# Binder recognition of a DUF2794 domain-containing protein

The target was a DUF2794 domain-containing protein from Pseudomonadota.

Target sequence: MNGRTVFFERPELDRLLRFYGRMVAAGEWRDYALDALPDRALFSVYRRTSEAPLFQIEKRPEEARKNGAYSVRAVDGRILRRGHELERVLAVLEPKRMRVVGD

Starting binder: DPDPDNPAIPKRFRIGETRYHLDVFRDSPDIGTFQLVLAETGEVLATVVEDLAKVDPDYVFIVIFFEYLR

The predicted pose of the binder on its target:
Amino acid sequence: MNGRTVFFERPELDRLLRFYGRMVAAGEWRDYALDALPDRALFSVYRRTSEAPLFQIEKRPEEARKNGAYSVRAVDGRILRRGHELERVLAVLEPKRMRVVGD
Amino acid sequence: DPDPDNPAIPKRFRIGETRYHLDVFRDSPDIGTFQLVLAETGEVLATVVEDLAKVDPDYVFIVIFFEYLR
Repeated sequence: MNGRTVFFERPELDRLLRFYGRMVAAGEWRDYALDALPDRALFSVYRRTSEAPLFQIEKRPEEARKNGAYSVRAVDGRILRRGHELERVLAVLEPKRMRVVGD
Repeated sequence: DPDPDNPAIPKRFRIGETRYHLDVFRDSPDIGTFQLVLAETGEVLATVVEDLAKVDPDYVFIVIFFEYLR
């Protein structure tokens, strides 16, 4: 059943772009791409346009009833976080404000 | 602050196997022209002109995505 295309909906895109804009302002990210695929939607973030993505934010509606529809995937394919709420999943990408020195 | 002359563009997107990109041209400090382009052929599918003092280019992308491609 590969005929159904998954899109980020407008509220989801608004949240993604707001988050992305904060990270661009901080100098972390330079570009993004969107994919609407038969089983998922992807928001891919790049340090530079010609490089591999730093990570991808993914929406899989089939997973909503399990561990959550949203995930963040690192460049090596590892899932950094999955969850039911997009904003909570995005939080894994927030820069740490402070680390305890000497630990 | 991001460099105003280096916004987070181009925007690339794919629906199924079809790839698109958004080209942005700054006609003046206040006027930007946005072209939705079919990546494989270079065909311009839509053109939007916006006042850049009022609209973030990334939000033009959302409008184009929702109006022309859904």

All structures and binding outcomes here were predicted, and none were measured.

## The binder's first strand

The first mutant changed binder Ile15, which rested against target Phe7, to Gln. Predicted affinity fell sharply, and the starting binder remained the working design. No reliable pose emerged, perhaps because a polar amide was a poor partner for the aromatic ring.

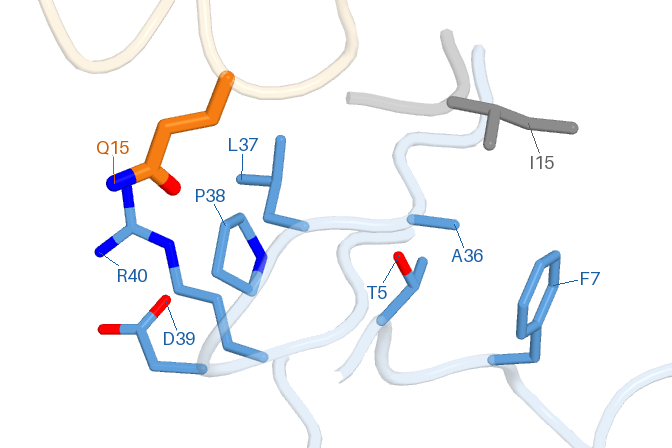
Ile15 to Gln, overlaid on the earlier pose near target Phe7 and Ala36, with the old side chain gray, the new one orange and target residues blue. Only one of the repeated predictions is pictured each time, with dashes for its possible hydrogen bonds; the text counts only contacts that most of the models share.

The next mutant changed both Pro2 and Arg14 to Leu. Pro2 had no steady contact, whereas Arg14 formed backbone hydrogen bonds with target Leu34 and Ala36 and a salt bridge with target Asp35. The pair made for a worse predicted binder and was dropped. Its placement was uncertain, possibly because Asp35 had lost a polar partner.

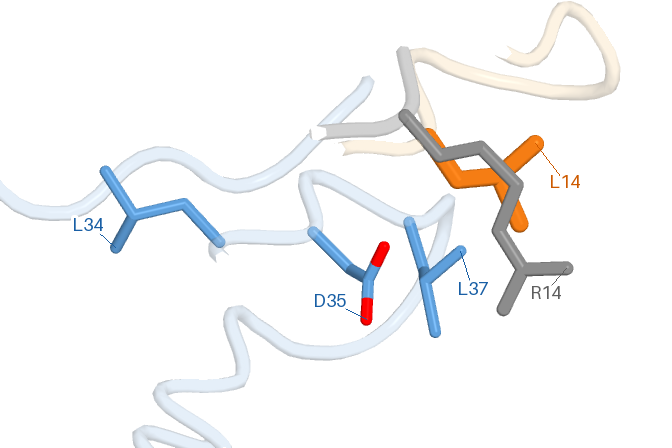
Arg14 to Leu, beside target Leu34, Asp35 and Leu37.

Lys11 to Trp came with Gly16 to Leu. Lys11 had paired with target Asp31 and lain against target Tyr32, while Gly16, just past the strand, bonded to the backbone of target Ala36. The computed call was far worse, and neither edit was kept. The complex was poorly defined; a lost salt bridge or crowding at the glycine site could have been responsible.

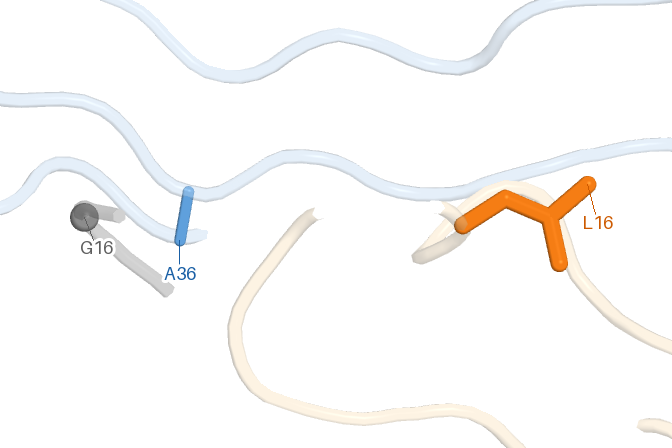
Gly16 to Leu, overlaid on the earlier pose beside target Ala36.

Another mutant combined Pro10 to Thr with Arg14 to Pro. Pro10 only grazed target Asp31 and Tyr32, while Arg14 held the target strand around Asp35. In predicted binding, the mutant was far inferior to the working design. It had no dependable pose. Proline lacks the amide hydrogen used in strand pairing, a plausible cause that was not tested alone.

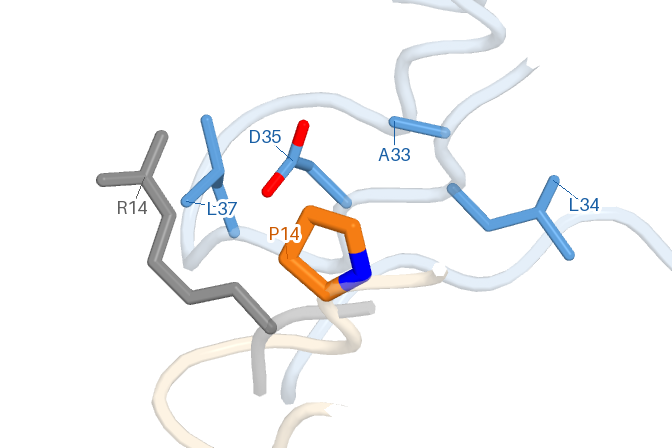
Arg14 to Pro, beside target Ala33, Leu34, Asp35 and Leu37.

Ala8 to Tyr, at a site that brushed target Tyr20 and Tyr32, accompanied Arg14 to Tyr, opposite target Asp35. Against the working design, this mutant likely lost on binding and was set aside. No clear pose showed whether the added bulk or the missing charge mattered more.

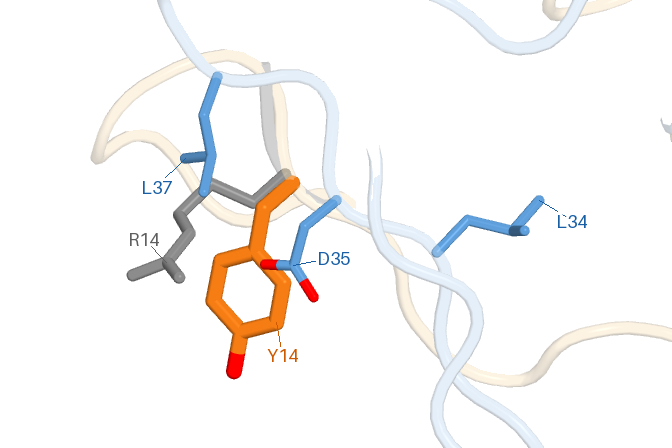
Arg14 to Tyr, near target Leu34, Asp35 and Leu37.

## Where the binder's helix and strand meet the target

Val63 to Asp altered a helix position with no steady target contact. Predicted affinity rose, and the edit entered the working design. Asp63 formed a salt bridge with target Arg10, while binder Asp58 and Tyr59 gained contact with target Tyr32 and Leu17, respectively. The charge pair probably helped seat the helix.

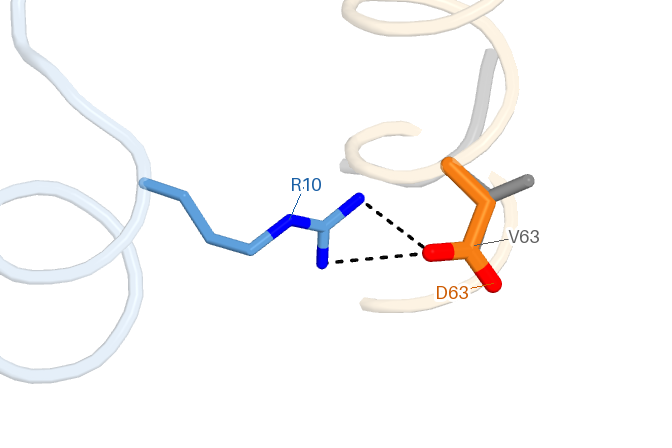
Val63 to Asp, with target Arg10.

Phe13 to Leu and Tyr59 to Phe changed residues lying against target Leu34 and Leu17, respectively. Together they made for a better predicted binder, and both were kept. Each new side chain retained the same partner, so the contacts did not explain the gain.

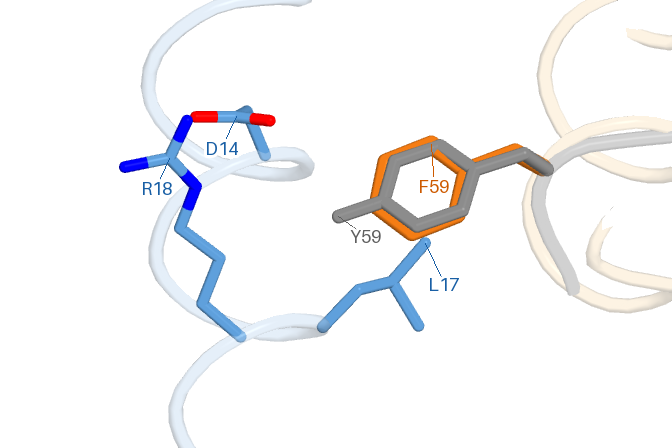
Tyr59 to Phe, among target Asp14, Leu17 and Arg18.

Ile15 to Leu reshaped a strand side chain that touched target Phe7. The computed call was worse, so isoleucine stayed. Leu15 lost the ring and only skimmed target Ala36, although binder Phe66 gained contact with Phe7. Since glutamine had also fared poorly, the site seemed to favor isoleucine's β-branched shape, which suits strands.

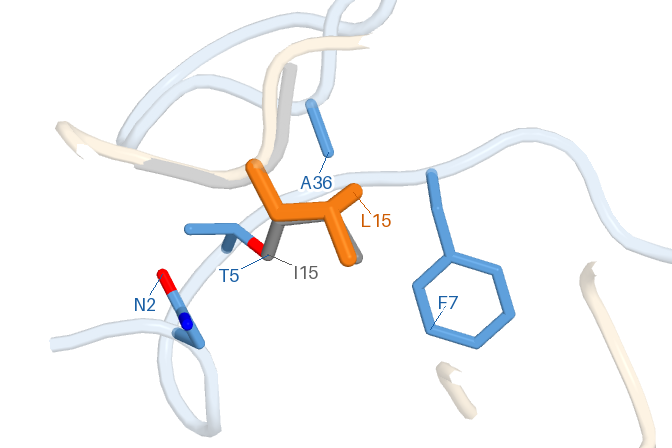
Ile15 to Leu, near target Thr5, Phe7 and Ala36.

Binder Leu13, which sat against target Leu34, was then changed to Ala. In modelled binding, this left the mutant far inferior to the working design. No convincing pose remained, suggesting that a methyl group could not fill the hydrophobic space that leucine or phenylalanine had occupied.

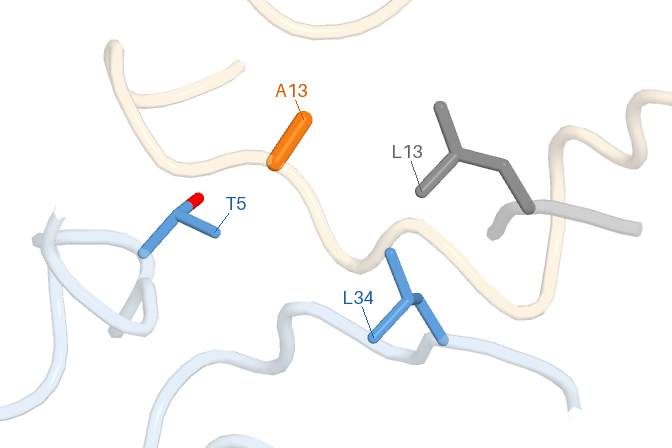
Binder Leu13 to Ala, overlaid on the earlier pose near target Thr5 and Leu34.

## The helix face

Phe65 to Ile replaced a ring that contacted target Phe7 and Leu13. Against the working design, the edit likely won on binding, and it was carried forward. Ile65 touched only Phe7, which gained binder Leu13 and Phe66 as neighbors while losing binder Ile15 and Arg70. Binder Ile62 also reached target Arg10. The smaller hydrophobic residue may have let the surfaces settle together.

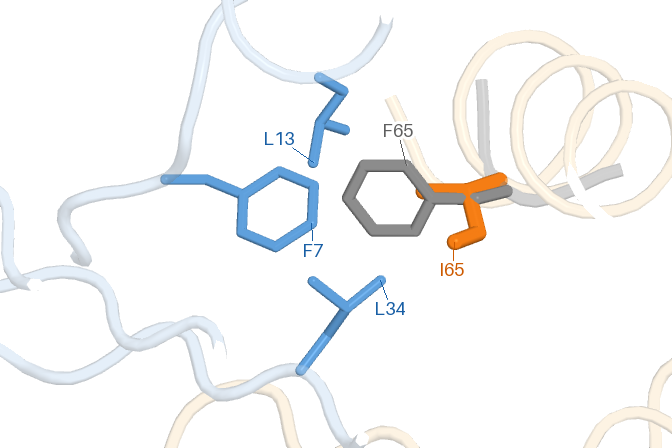
Phe65 to Ile, with target Phe7, Leu13 and Leu34.

Ile62 to Ala shortened a side chain touching target Arg10, Leu13 and Leu17. Predicted affinity went up, and Ala62 joined the working design. Of those partners, it kept only Leu13. The contacts alone did not explain the gain, but alanine suits a helix better than isoleucine does.

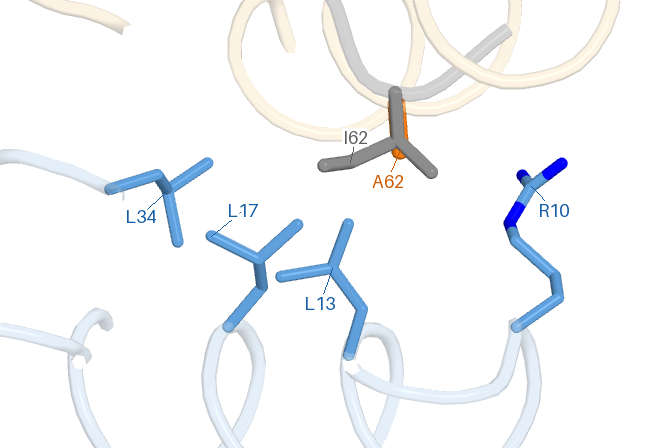
Ile62 to Ala, facing target Arg10, Leu13 and Leu17.

Phe59 to Asn was paired with Ile65 to Gln. Phe59 had covered target Asp14 and Leu17, and Ile65 had met target Phe7. The edits made for a far worse predicted binder and were discarded. Asn59 merely brushed target Arg10, as Gln65 did target Leu13 and Leu34. Binder Arg14, Asp58 and Ala62 lost contacts, although Arg12 and Ile15 gained some. The polar amides probably loosened the helix from a hydrophobic surface, though their effects could not be separated.

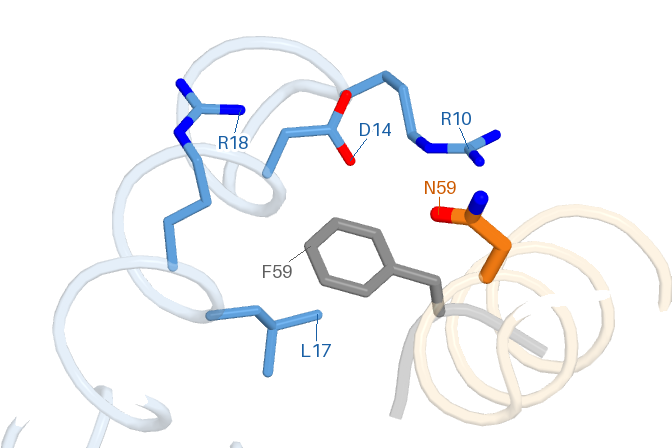
Phe59 to Asn, near target Arg10, Asp14, Leu17 and Arg18.

## The periphery

Pro10 to Arg, at a binder site by then without steady contact, came with Arg70 to Val, at the terminal residue that again leaned on target Phe7. The computed call was better, and both were retained. Val70 stayed on Phe7, binder Arg10 found no stable partner, and binder Arg12 left target Tyr46. Valine may have suited the ring better, but neither edit could be credited alone.

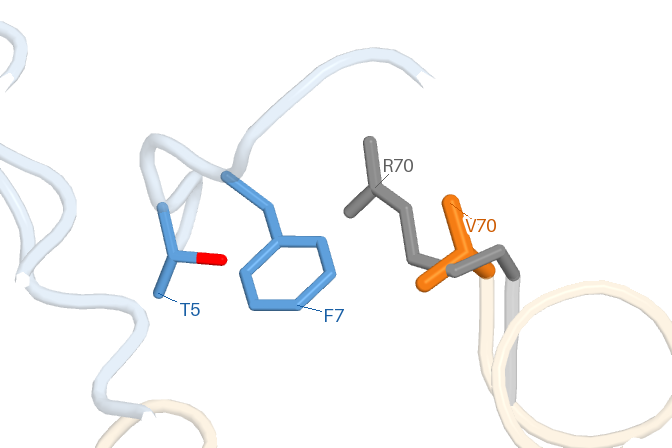
Arg70 to Val, beside target Thr5 and Phe7.

Pro29 to Asp changed a binder loop residue with no lasting target contact. Predicted binding was about on par with the working design, which kept proline. Asp29 likewise found no partner, presumably because it lay too far from the target.

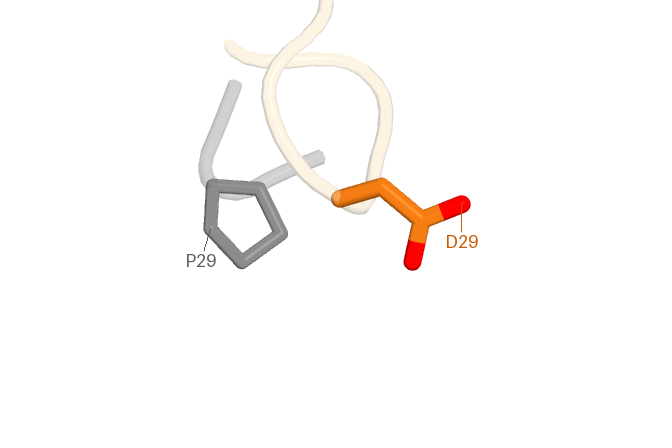
Pro29 to Asp, with no target residue close enough to be drawn.

## Polar neighbors of the helix and strand

Ala62 to Glu lengthened a residue that now touched target Arg10 and Leu13. The mutant likely tied with the working design on binding, and alanine stayed. Glu62 kept both partners, reached target Asp14 and Leu17, and hydrogen-bonded to the Asp14 backbone. Repulsion between the two carboxylates may have cancelled these gains.

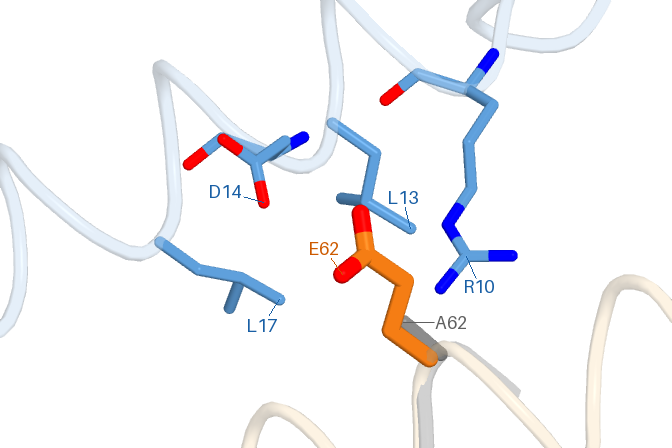
Ala62 to Glu, among target Arg10, Leu13, Asp14 and Leu17.

Lys11 to Asn and Asp63 to Tyr changed the salt-bridge partners of target Asp31 and Arg10, respectively. Predicted affinity went down, and neither edit was kept. Asn11 touched target Arg30 and hydrogen-bonded to target Tyr32, while Tyr63 scarcely reached target Arg10. The binder shifted, gaining contacts with target Trp29 and Arg30 but losing the backbone bonds from its Arg12 to target Leu34 and its Arg14 to target Ala36. One or both salt bridges had probably helped hold the alignment.

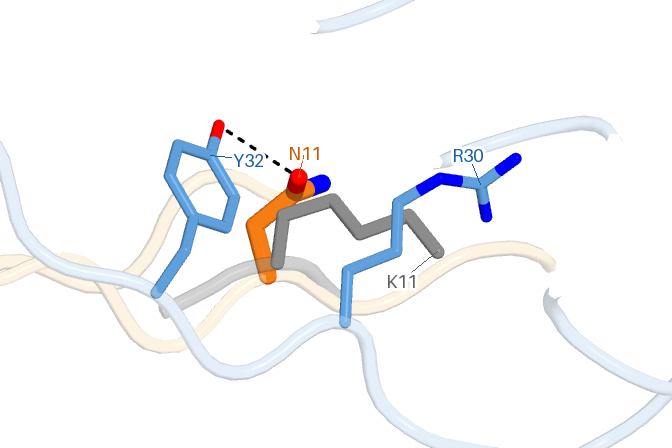
Lys11 to Asn near target Arg30 and Tyr32, with the old binder overlaid on the new pose.

Arg14 to His changed a residue that now lay against target Asp35 and Leu37 and bonded to the backbone of target Leu34 and Ala36. It made for an essentially unchanged binder in the prediction, so arginine stayed. His14 preserved the backbone pairing and hydrogen-bonded to Asp35, suggesting that a polar partner could suffice there without a full positive charge.

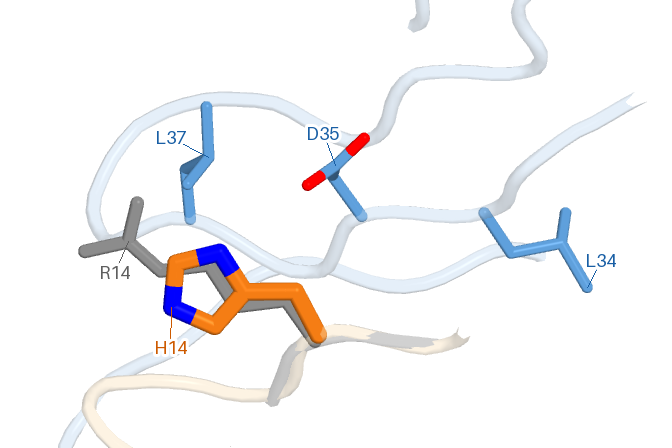
Arg14 to His, beside target Leu34, Asp35 and Leu37.

## The whole interface

The best design carried Pro10 to Arg, Phe13 to Leu, Tyr59 to Phe, Ile62 to Ala, Val63 to Asp, Phe65 to Ile and Arg70 to Val. It was predicted to bind far better than the start, with a confidently modelled interface.

Final binder: DPDPDNPAIRKRLRIGETRYHLDVFRDSPDIGTFQLVLAETGEVLATVVEDLAKVDPDFVFADIIFEYLV

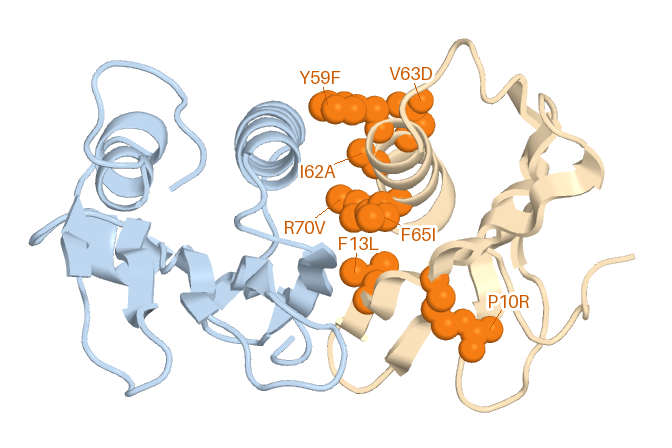
The final complex, with the target pale blue, the binder pale orange and side chains that differ from the start as orange spheres.

The predictions favored a binder strand paired with target Leu34 and Ala36 through the backbone of binder residues 12, 14 and 16. Along it, the preferred binder residues were Lys11 opposite target Asp31, a substantial hydrophobic side chain at 13, Arg or His at 14 beside target Asp35, and Ile at 15.

On the binder's helix and tail, they favored Phe59 against target Leu17, Ala or Glu over Ile at 62, and an acid at 63 for target Arg10. Nonpolar binder residues at 65, 66 and 70 gathered around target Phe7, with Ile preferred to Phe at 65.

Single edits argued against Ala at binder position 13 and Gln or Leu at 15. Paired edits argued, less directly, against Pro, Leu or Tyr at 14, bulk at 16, polar amides at 59 and 65, and giving up the salt bridges at 11 and 63.